Shaping an antibody against a Blautia DUF3168 protein

The binder covers a patch of the DUF3168 domain-containing protein from Blautia where two helices lie beside a loop carrying acidic side chains. All effects on binding described here are estimated from computed structures, and none has been tested experimentally.

The target sequence is: MELADIRDWIKTLGVGNHFYIGKLENKKERSVGVYQRQISGGANIALGGLGCTKTASKSVSILIHWTKYANEAEEAAQALYDRLLHVTDLEIAGKHVNYLQLDVPESIDVGTDDNGVYERVIWLTLYYER

The starting antibody Fv, with heavy and light variable domains, is: VH: QVQLVQSGAEVKKPGASVKVSCKASGYDFKGYFTHWVRQAPGQGLEWMGYISPNTGRTKYHQNFKDRVTMTRDTSISTAYMELSRLRSDDTAVYYCARSIGAYTANGPFEYWGQGTTVTVSS VL: DIVMSQSPSSLSASVGDRVTITCKSSQSLSSSRSISGYLAWYQQKPGKSPKLLIYWAHLRASGVPDRFSGSGSGTDFTLTISSLQPEDFATYYCQQFYSGYTFGQGTKLEIK

Modelled complex:
């Protein structure tokens, strides 16, 4: 399961006009980016070896790069957060997602970029079948 | 171009079964959930259920749960809906529809088949 | 199931008129303070399949003219046609996709 697959899924939730992974040279207003997020811990391997490990996880940071108005950025990020909370059936890259964890209770205000565009962040972990 | 092409009209007697096909083209069939919706003559729309073409997982509306079976054949990009123990009030146009978003069943239906008329009469 | 009630059941209007159709759900279609709604609008002409007009309560589907707009949140939603055209005579359905999938009973729009 790659960041591009997750970005393509996030696009379907109807928040934003431009969608990317990693750094982009020209971030437009109303853009949503997906980044891999570092977390502590590793894979849990059953005593029966790798053949008994049936789930995997992917932790991502969703960057909402919005407008020069803080209230618009907050509204957009909250809409995305609420839609993520309500996801019921999810299959990404041919893999069934068993559990979707929002790692924050709401979107995080991270201020503006160098051009005064407000940004918000949502942390998400996907637990899926190998 | 995205298309959903359904099998032709059917006339059935009460107690029989009908199997409607829906052939997809112009998109990755496994990447989108396929829904089935029916419309009785002069009536509104009634959602019947969906299937994941990727996993074969289904969800049926409770009104159809005991009589409907949804399947697919990914090798020919085709979904199927079979309705058994037909009654006269099952007379309707049956549509397949694709969700607007990939990966999830959530969301509205962006593309629809042309519809298959099923008539149930004695 | 979430019940969707449309109003009016039918209406007559002239080309150029502003038309408003409402849809009311038996439960909130928003998960919290969000202004988003799990609501879509469809147009259906006689003998044809439904056509998606609006989703997420306010987003126009691809190729839908800007005279169609959607608004609302919670339990109350509105489809507005700002200047009615001859091709807009059809039946309009709202649909919720918050919990299952249910449609309103339809609003038939006829030319006066």
């Amino acid at each position: 399961m790659e960041l591009a697959d997750i970005r393509d899924w996030i696009k379907t939730l109807g928040v934003g006009n431009h969608f990317y992974i990693g750094k982009l040279e020209n971030k437009k207003e109303r853009s949503v980016g997906v980044y891999q997020r570092q977390i502590s811990g590793g894979a849990n391997i059953a005593l029966g070896g790798l053949g008994c490990t049936k789930t995997a996880s992917k932790s991502v940071s969703i960057l909402i790069h919005w407008t020069k108005y803080a209230n618009e950025a907050e509204e957009a990020a909250q809409a995305l957060y609420d839609r993520l909370l309500h996801v019921t059936d999810l299959e990404i890259a041919g893999k069934h997602v068993n559990y979707l964890q929002l790692d924050v209770p709401e979107s995080i205000d991270v201020g503006t970029d160098d051009n005064g565009v407000y940004e918000r962040v949502i942390w998400l972990t996907l637990y899926y079948e190998r | 171009q995205v298309q959903l092409v359904q099998s032709g009209a059917e006339v059935k007697k009460p107690g029989a079964s009908v199997k409607v096909s829906c052939k997809a083209s112009g998109y990755d069939f496994k990447g989108y959930f396929t829904h089935w919706v029916r419309q009785a003559p002069g009536q509104g729309l009634e959602w019947m259920g969906y299937i994941s073409p990727n996993t074969g997982r289904t969800k049926y509306h409770q009104n159809f749960k005991d009589r409907v079976t949804m399947t697919r054949d990914t090798s020919i990009s085709t979904a199927y809906m079979e309705l058994s123990r037909l009654r006269s009030d099952d007379t309707a146009v049956y549509y397949c529809a694709r969700s607007i978003g990939a990966y999830t069943a959530n969301g509205p239906f962006e593309y629809w088949g042309q519809g298959t008329t099923v008539t149930v009469s004695s | 199931d979430i019940v969707m009630s449309q109003s009016p059941s039918s209406l007559s209007a002239s080309v150029g008129d502003r038309v408003t159709i409402t849809c009311k759900s038996s439960q909130s279609l928003s998960s919290s303070r969000s202004i988003s709604g799990y609501l879509a609008w469809y147009q259906q002409k006689p003998g044809k399949s439904p056509k998606l007009l609006i989703y997420w309560a306010h987003l126009r589907a691809s190729g839908v003219p800007d005279r169609f707009s959607g608004s609302g949140s919670g339990t109350d939603f509105t489809l507005t046609i700002s200047s009615l055209q001859p091709e807009d005579f059809a039946t309009y359905y709202c649909q919720q996709f918050y919990s299952g999938y249910t449609f309103g009973q339809g609003t038939k729009l006829e030319i006066k």

Numbering runs sequentially along each chain rather than following an antibody scheme. Binder residues are always marked heavy or light, and all others belong to the target. Initially, heavy CDR2 meets the target loop around Asp89 and Glu91, heavy CDR3 reaches from that loop to the helix bearing Trp9, and the light chain covers Asp82, Arg83 and His86 on the other helix. Each mutant is built from and compared with the reference, the best design so far.

Would heavy Asn54Asp, heavy Arg57Ser and light Ser31Arg compromise the binder's hold? Yes, the predicted hold is far weaker, and the starting design remains the reference. Heavy Arg57 normally forms a salt bridge with Glu129, and heavy Asn54 hydrogen-bonds to the Gly94 backbone, while light Ser31 only grazes Asp82. The mutant cannot be placed reliably on the target, so its new contacts are unknown.

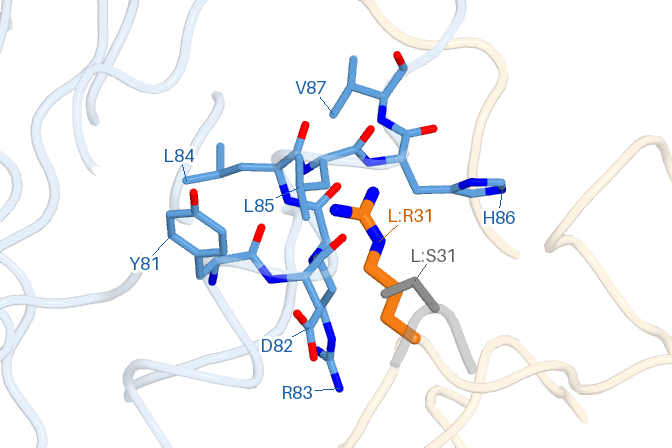
Light Ser31Arg, laid onto the earlier design's pose, is shown near target Asp82 and His86, with the old side chain gray, the new one orange and target residues blue. Only one of the repeated predictions is pictured each time, with dashes for its possible hydrogen bonds; the discussion ignores those that don't recur across predictions.

If heavy Tyr50Asn, heavy Tyr103Leu and light Ser34Lys were made, would the binder lose grip? Yes, its modeled grip loosens greatly, and the mutations are dropped. In the reference, heavy Tyr103 lies against Asp8, Trp9, Glu91 and Ile92, heavy Tyr50 hydrogen-bonds to Asp89, and the light Ser34 backbone bonds to Asp82. Losing the aromatic side chains may be costly, but no dependable mutant structure shows this.

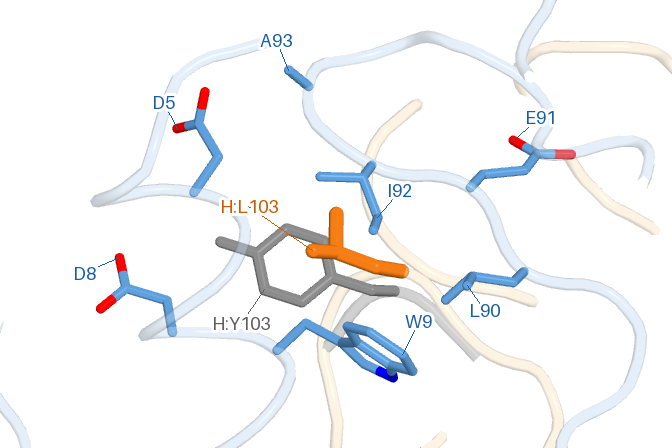
Heavy Tyr103Leu is shown with target Asp8, Trp9, Glu91 and Ile92.

Assume heavy Ser52Met and light Tyr38Phe were introduced: is binding predicted to drop? Yes, sharply, so the reference stands. Heavy Met52 rests against Glu91 but lacks the hydroxyl that hydrogen-bonds to it, and heavy Asn54 loses its bond to Gly94. Light Phe38 keeps the tyrosine's His86 contact and adds Asp82 and Arg83. Depriving a carboxylate of a polar partner is a plausible cost, though neither mutation is tested alone.

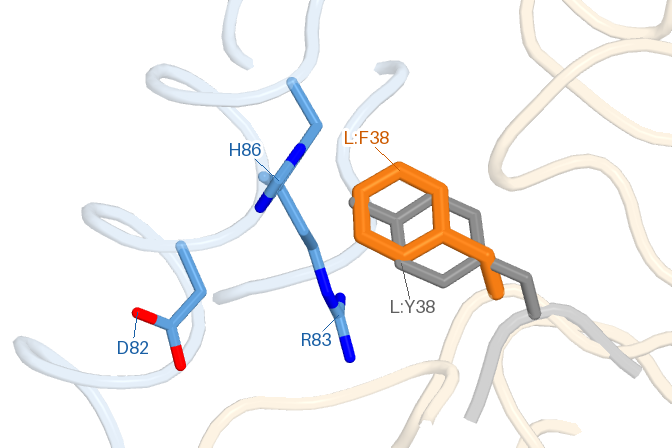
Light Tyr38Phe is shown with target Asp82, Arg83 and His86.

With heavy Asn54Gln, heavy Tyr103Asn and light Trp56Leu, does the binder become less sticky? Yes, it is computed to be far less sticky, and none is kept. The mutant alters the Gly94 partner and removes both the tyrosine beside Trp9 and the tryptophan covering Leu13 and Arg83. Smaller side chains may fail to fill those spaces, although the mutant's placement is too uncertain to tell.

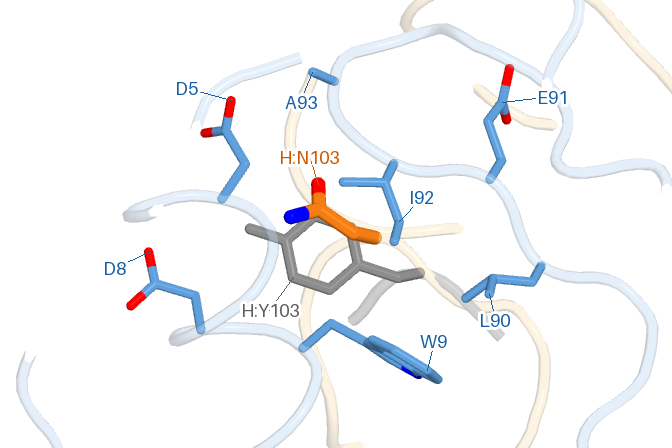
Heavy Tyr103Asn is shown with target Trp9, Glu91 and Ile92.

Are heavy Ala102Leu and light Ser32Pro predicted to strengthen or weaken binding? They are predicted to strengthen it, and this mutant becomes the reference. Where alanine only brushes Thr12, heavy Leu102 sits against Asp8 and Thr12 and hydrogen-bonds to Thr12 through its backbone. Light Pro32 gives up a marginal touch on Asp82. Fuller coverage of the helix may outweigh the loss of the heavy Asn54 bond to Gly94 and the light Trp56 contact with Leu13, though proline could also help by stiffening its loop.

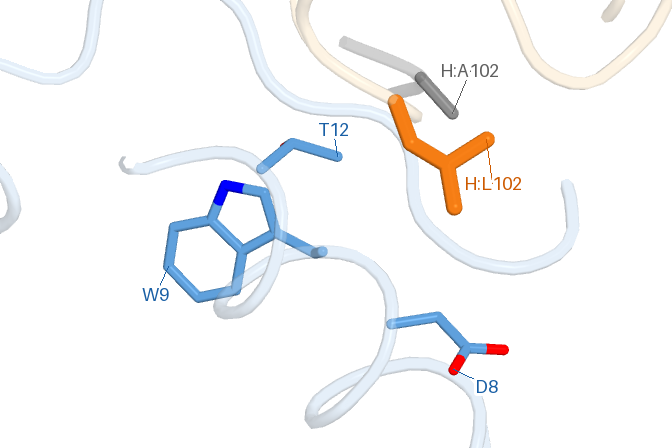
Heavy Ala102Leu is shown with target Asp8, Trp9 and Thr12.

How do heavy Asn106His and light Ser31His alter the interaction? The modeled interaction is diminished, so both are discarded. Heavy His106 touches His86 instead of lying against Val87 and hydrogen-bonding to Thr88, while light His31 keeps Asp82 and adds Leu85. Backbone bonds from heavy Leu102 to Thr12 and heavy Ala105 to Asp89 also disappear, suggesting that heavy CDR3 sits less well.

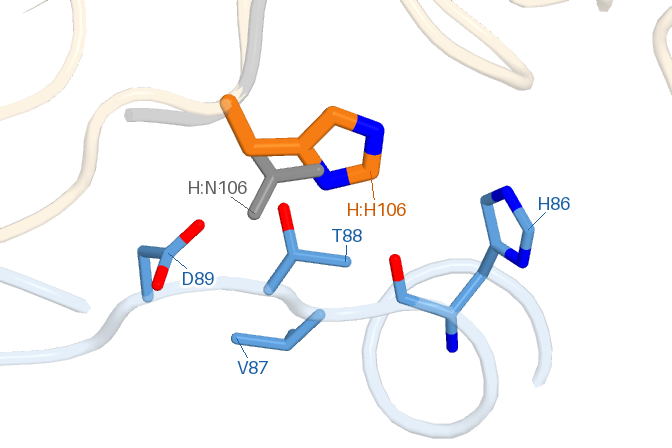
Heavy Asn106His is shown with target His86, Val87 and Thr88.

Would heavy Ile100Met, heavy Tyr103Arg and light Tyr98Asn compromise the hold? Yes, the expected loss is large, and the reference is unchanged. Heavy Ile100 scarcely reaches Thr12, but heavy Tyr103 nestles against Trp9 and Ile92, and light Tyr98 against His86. No trustworthy arrangement emerges for the mutant. Despite nearby acids, arginine may be a poor substitute for a ring among those nonpolar neighbors.

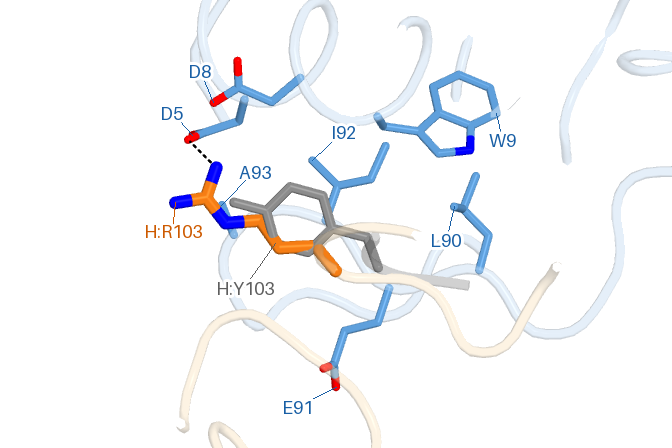
Heavy Tyr103Arg is shown with target Asp5, Trp9, Glu91 and Ile92.

If heavy Thr55Ser, heavy Asn106Leu and light Tyr38Phe were made, would the grip loosen? No, it is predicted to tighten, and all three enter the reference. Heavy Ser55 keeps threonine's hydrogen bond to Glu91 and also bonds through its backbone. Heavy Leu106 gives up the Thr88 bonds but offers Val87 a nonpolar partner, so those bonds appear dispensable.

Light Phe38 loses a bond to the Asp82 backbone and spreads over Asp82, Arg83 and His86. Credit cannot be divided, but its presence here points to heavy Ser52Met as the likelier problem in their earlier pairing.

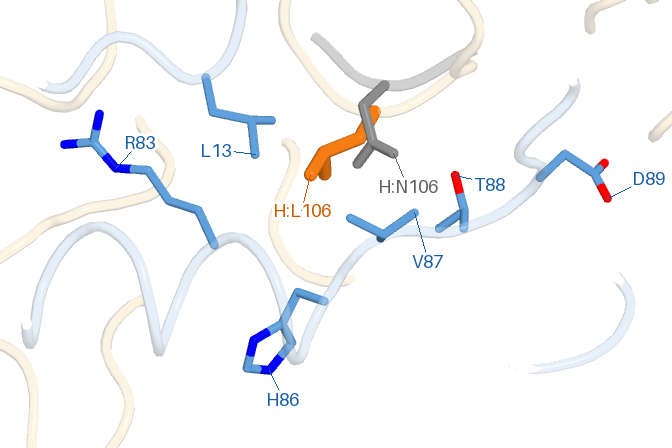
Heavy Asn106Leu is shown with target His86, Val87 and Thr88.

Assuming heavy Gly101Ile and heavy Ala105Pro were introduced, would binding drop? No, it is predicted to rise, and both are carried forward. Glycine hardly reaches Thr12, whereas heavy Ile101 lays a branched, nonpolar side chain against Thr12 and Leu13. Heavy Pro105, lacking an amide hydrogen, rests on Asp89 in place of alanine's backbone bond. Heavy Arg57 gains a salt bridge to Glu91, although heavy Ser55 and heavy Thr104 lose some hydrogen bonding. Better helix coverage and a stiffer loop could both contribute.

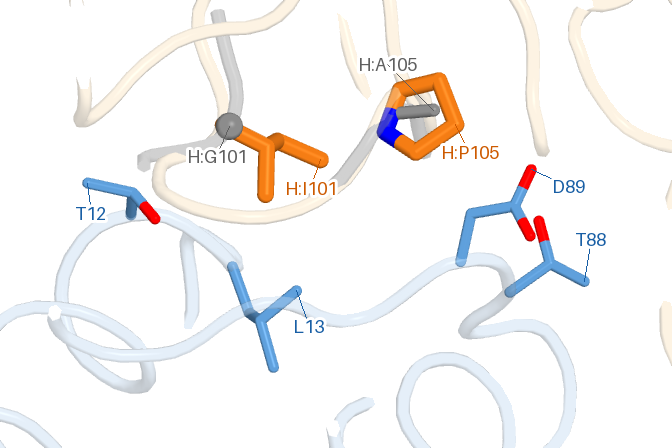
Heavy Ala105Pro and heavy Gly101Ile are shown with target Thr12, Leu13, Thr88 and Asp89.

Do light Arg33Asn, light Trp56Asp and light Tyr98Gln make the binder less sticky? Yes, much less sticky in the prediction, so they are set aside. Light Asn33 and light Gln98 preserve contact with Gln78 and His86, respectively. Light Asp56 forms a salt bridge with Arg83 but loses tryptophan's coverage of Leu13 and Arg83 and its bond to the Leu13 backbone. An exposed charge pair may be poor compensation for a broad ring.

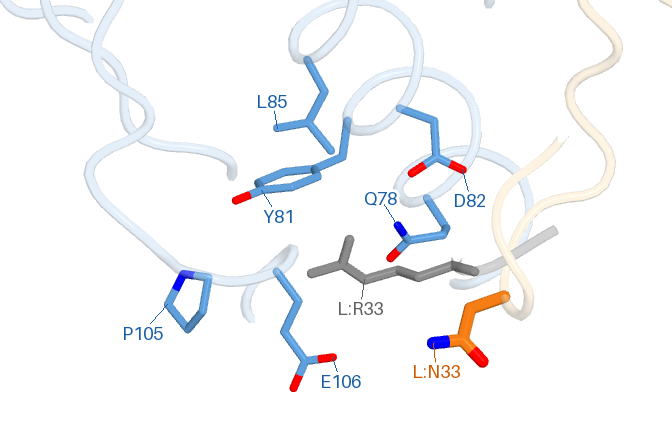
Light Arg33Asn is shown with target Gln78, Tyr81 and Asp82.

Would heavy Arg57Pro and light Ser31Asp strengthen or weaken binding? Neither; predicted binding stays about the same, and the reference stands. Heavy Pro57 touches Asp89 in place of arginine's links to Glu91 and His96. Glu91 also loses its bond from heavy Ser55 but gains partners in heavy Asn54 and heavy Gly56. Light Asp31 trades a hydrogen bond to Asp82 for one to His86 and brings like charges together. The gains and losses may cancel.

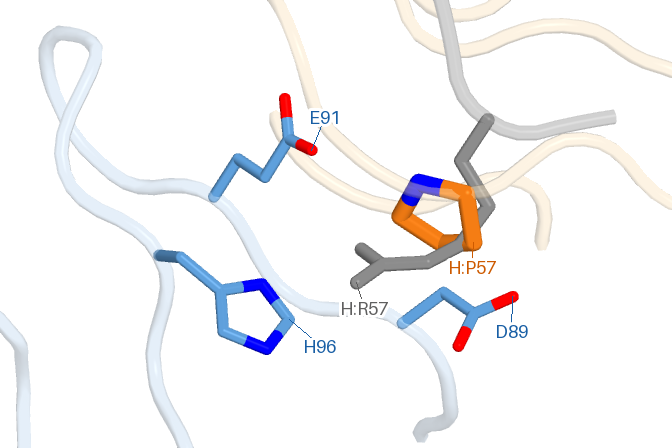
Heavy Arg57Pro is shown with target Asp89, Glu91 and His96.

What do heavy Asn54Gln, heavy Ile101Asn and light Arg33Asn do to the interaction? They diminish it in the model and are not retained. Heavy Gln54 gains a hydrogen bond to the Gly94 backbone, and heavy Asn101 bonds to the Thr12 backbone. However, isoleucine's fit against Thr12 and Leu13 is gone, light Asn33 leaves Gln78, and heavy Phe33 leaves Glu91. The new polar bonds seem not to repay the lost packing.

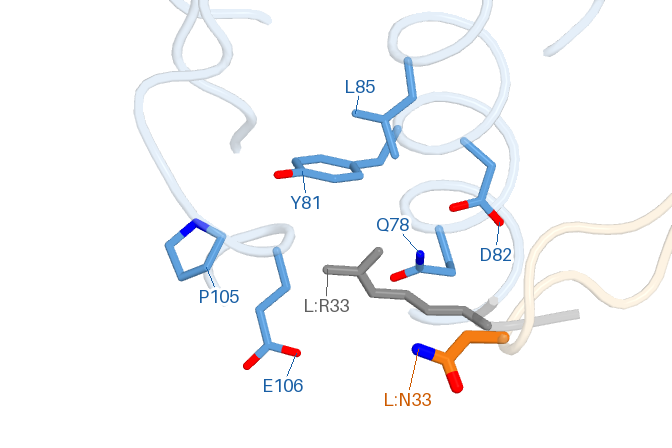
Light Arg33Asn is shown with target Gln78, Tyr81 and Asp82.

Would heavy Ile100Ala and light Ile35Gly compromise the hold? That is unlikely; the computed hold is about level, and the reference is kept. Heavy position 100 only skims Thr12 with either side chain. Light Gly35 loses isoleucine's contact with Glu75, while light Tyr98 gains a backbone bond to His86. Neither isoleucine appears central to the interface.

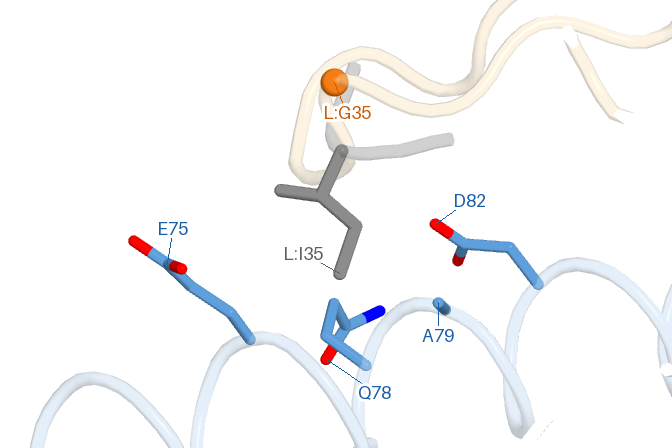
Light Ile35Gly is shown with target Glu75, Gln78 and Ala79.

If heavy Phe33Tyr and light Ile35Gly were made, would the binder lose grip? No, its expected grip is about the same, and neither is adopted. Heavy Tyr33 stays against Asp89 and, with its added hydroxyl, hydrogen-bonds to Glu91 and the Asp89 backbone. Light Gly35 again leaves Glu75. The new bonds may merely replace those these groups would make with water.

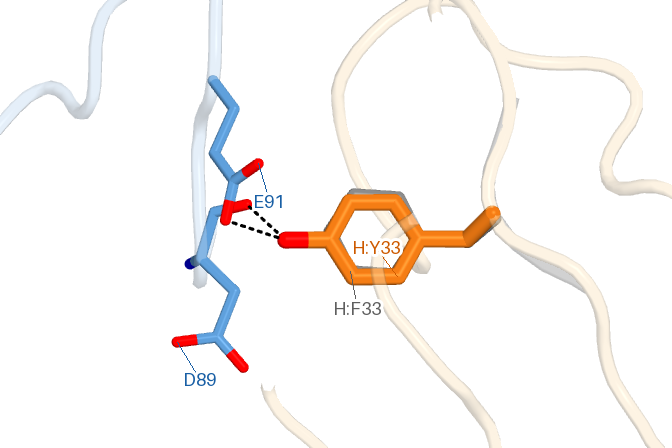
Heavy Phe33Tyr is shown with target Asp89 and Glu91.

Suppose heavy Tyr103Met and light Ser36Lys were introduced: is binding predicted to drop? Yes, steeply, and the reference remains. Heavy Met103 preserves the backbone bond to Glu91 and contact with Glu91 and Ile92, but loses Trp9 and Ala93. Light Lys36 finds no stable partner where serine grazes Ala79 and Arg83. The missing ring is the likelier cause, consistent with the other replacements of heavy Tyr103, though each comes with additional mutations.

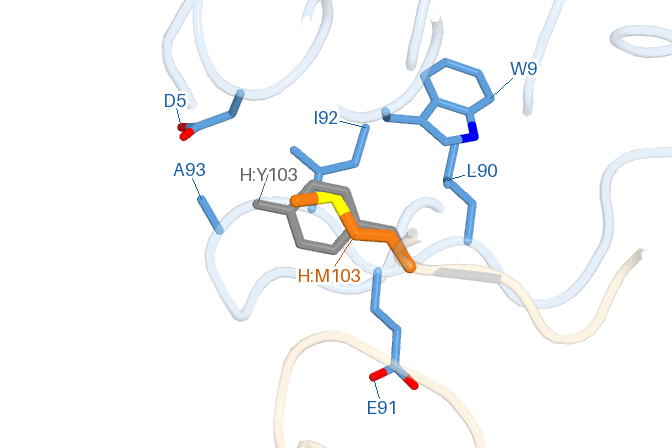
Heavy Tyr103Met is shown with target Trp9, Glu91, Ile92 and Ala93.

With light Ser31Gly and light Tyr98His, does the binder become less sticky? No, it is modeled as about equally sticky, so the reference stays. Light Gly31 loses serine's hydrogen bond to Asp82, and heavy Arg57 loses its salt bridge to Glu91. Light His98 keeps a ring against His86 and adds a hydrogen bond to it, which may offset those losses.

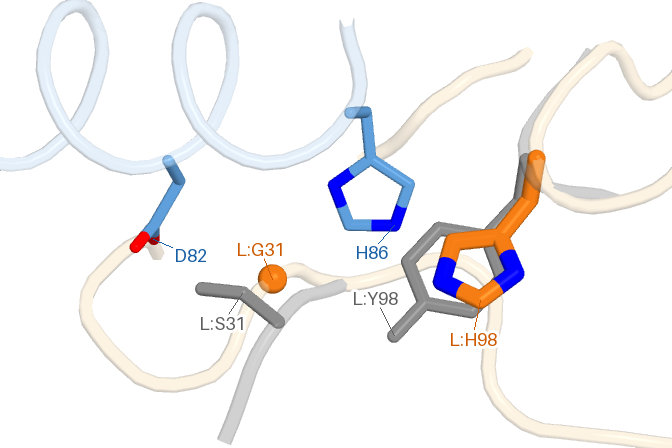
Light Tyr98His and light Ser31Gly are shown with target Asp82 and His86.

How do heavy Ile100Arg and light Trp56Ile change the interaction? It is predicted to weaken, and both are left out. Heavy Arg100, like isoleucine, hardly meets Thr12. Light Ile56 retains Arg83 but loses tryptophan's packing and hydrogen bond at Leu13, while heavy Ile101 slips off Thr12. Nonpolar character alone seems not to replace the reach and hydrogen-bond donor of the indole ring.

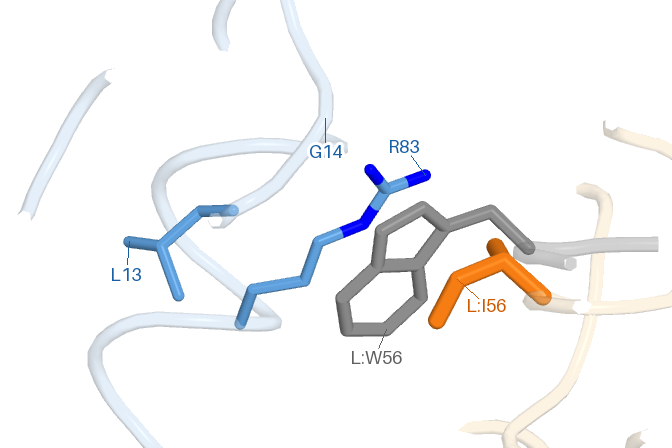
Light Trp56Ile is shown with target Leu13, Gly14 and Arg83.

The best design overall carries heavy Thr55Ser, heavy Gly101Ile, heavy Ala102Leu, heavy Ala105Pro, heavy Asn106Leu, light Ser32Pro and light Tyr38Phe. It is predicted to bind far better than the start, with a confidently modeled interface.

Its sequence is: VH: QVQLVQSGAEVKKPGASVKVSCKASGYDFKGYFTHWVRQAPGQGLEWMGYISPNSGRTKYHQNFKDRVTMTRDTSISTAYMELSRLRSDDTAVYYCARSIILYTPLGPFEYWGQGTTVTVSS VL: DIVMSQSPSSLSASVGDRVTITCKSSQSLSSPRSISGFLAWYQQKPGKSPKLLIYWAHLRASGVPDRFSGSGSGTDFTLTISSLQPEDFATYYCQQFYSGYTFGQGTKLEIK

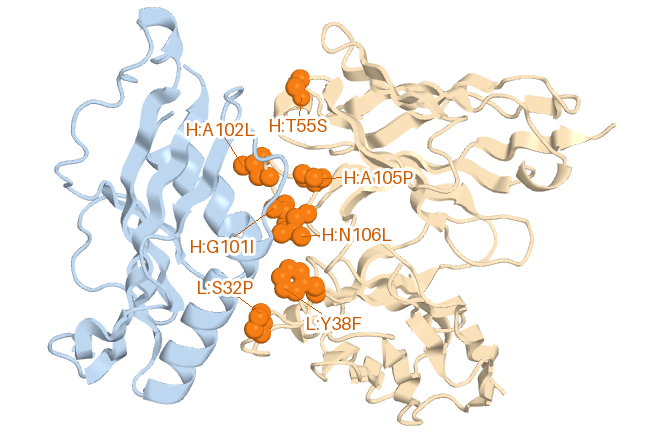
The whole final complex is shown with the target pale blue, the binder pale orange and side chains that differ from the start as orange spheres.

What does this target want from a binder? The predictions favor a largely nonpolar heavy CDR3 spanning the helices and loop. Heavy Tyr103 supplies a ring against Trp9 and Ile92, heavy Ile101 and heavy Leu102 cover the helix around Thr12, heavy Pro105 meets Asp89, and heavy Leu106 meets His86 and Val87. Around the acids, they favor hydroxyl groups, with heavy Tyr50 bonding to Asp89, and heavy Ser52 and heavy Ser55 to Glu91. On the light chain they favor rings: light Trp56 across Leu13 and Arg83, light Phe38 against Arg83 and His86, and tyrosine or histidine at light position 98.

Because the mutations come in groups, these individual preferences are inferences. Heavy Arg57, heavy Ile100, light Ser31 and light Ile35 each tolerate some change. The predictions argue against replacing heavy Tyr103 or light Trp56, putting a bulky nonpolar side chain at heavy position 52, or trading close packing around Thr12 and Leu13 for an extra hydrogen bond or salt bridge.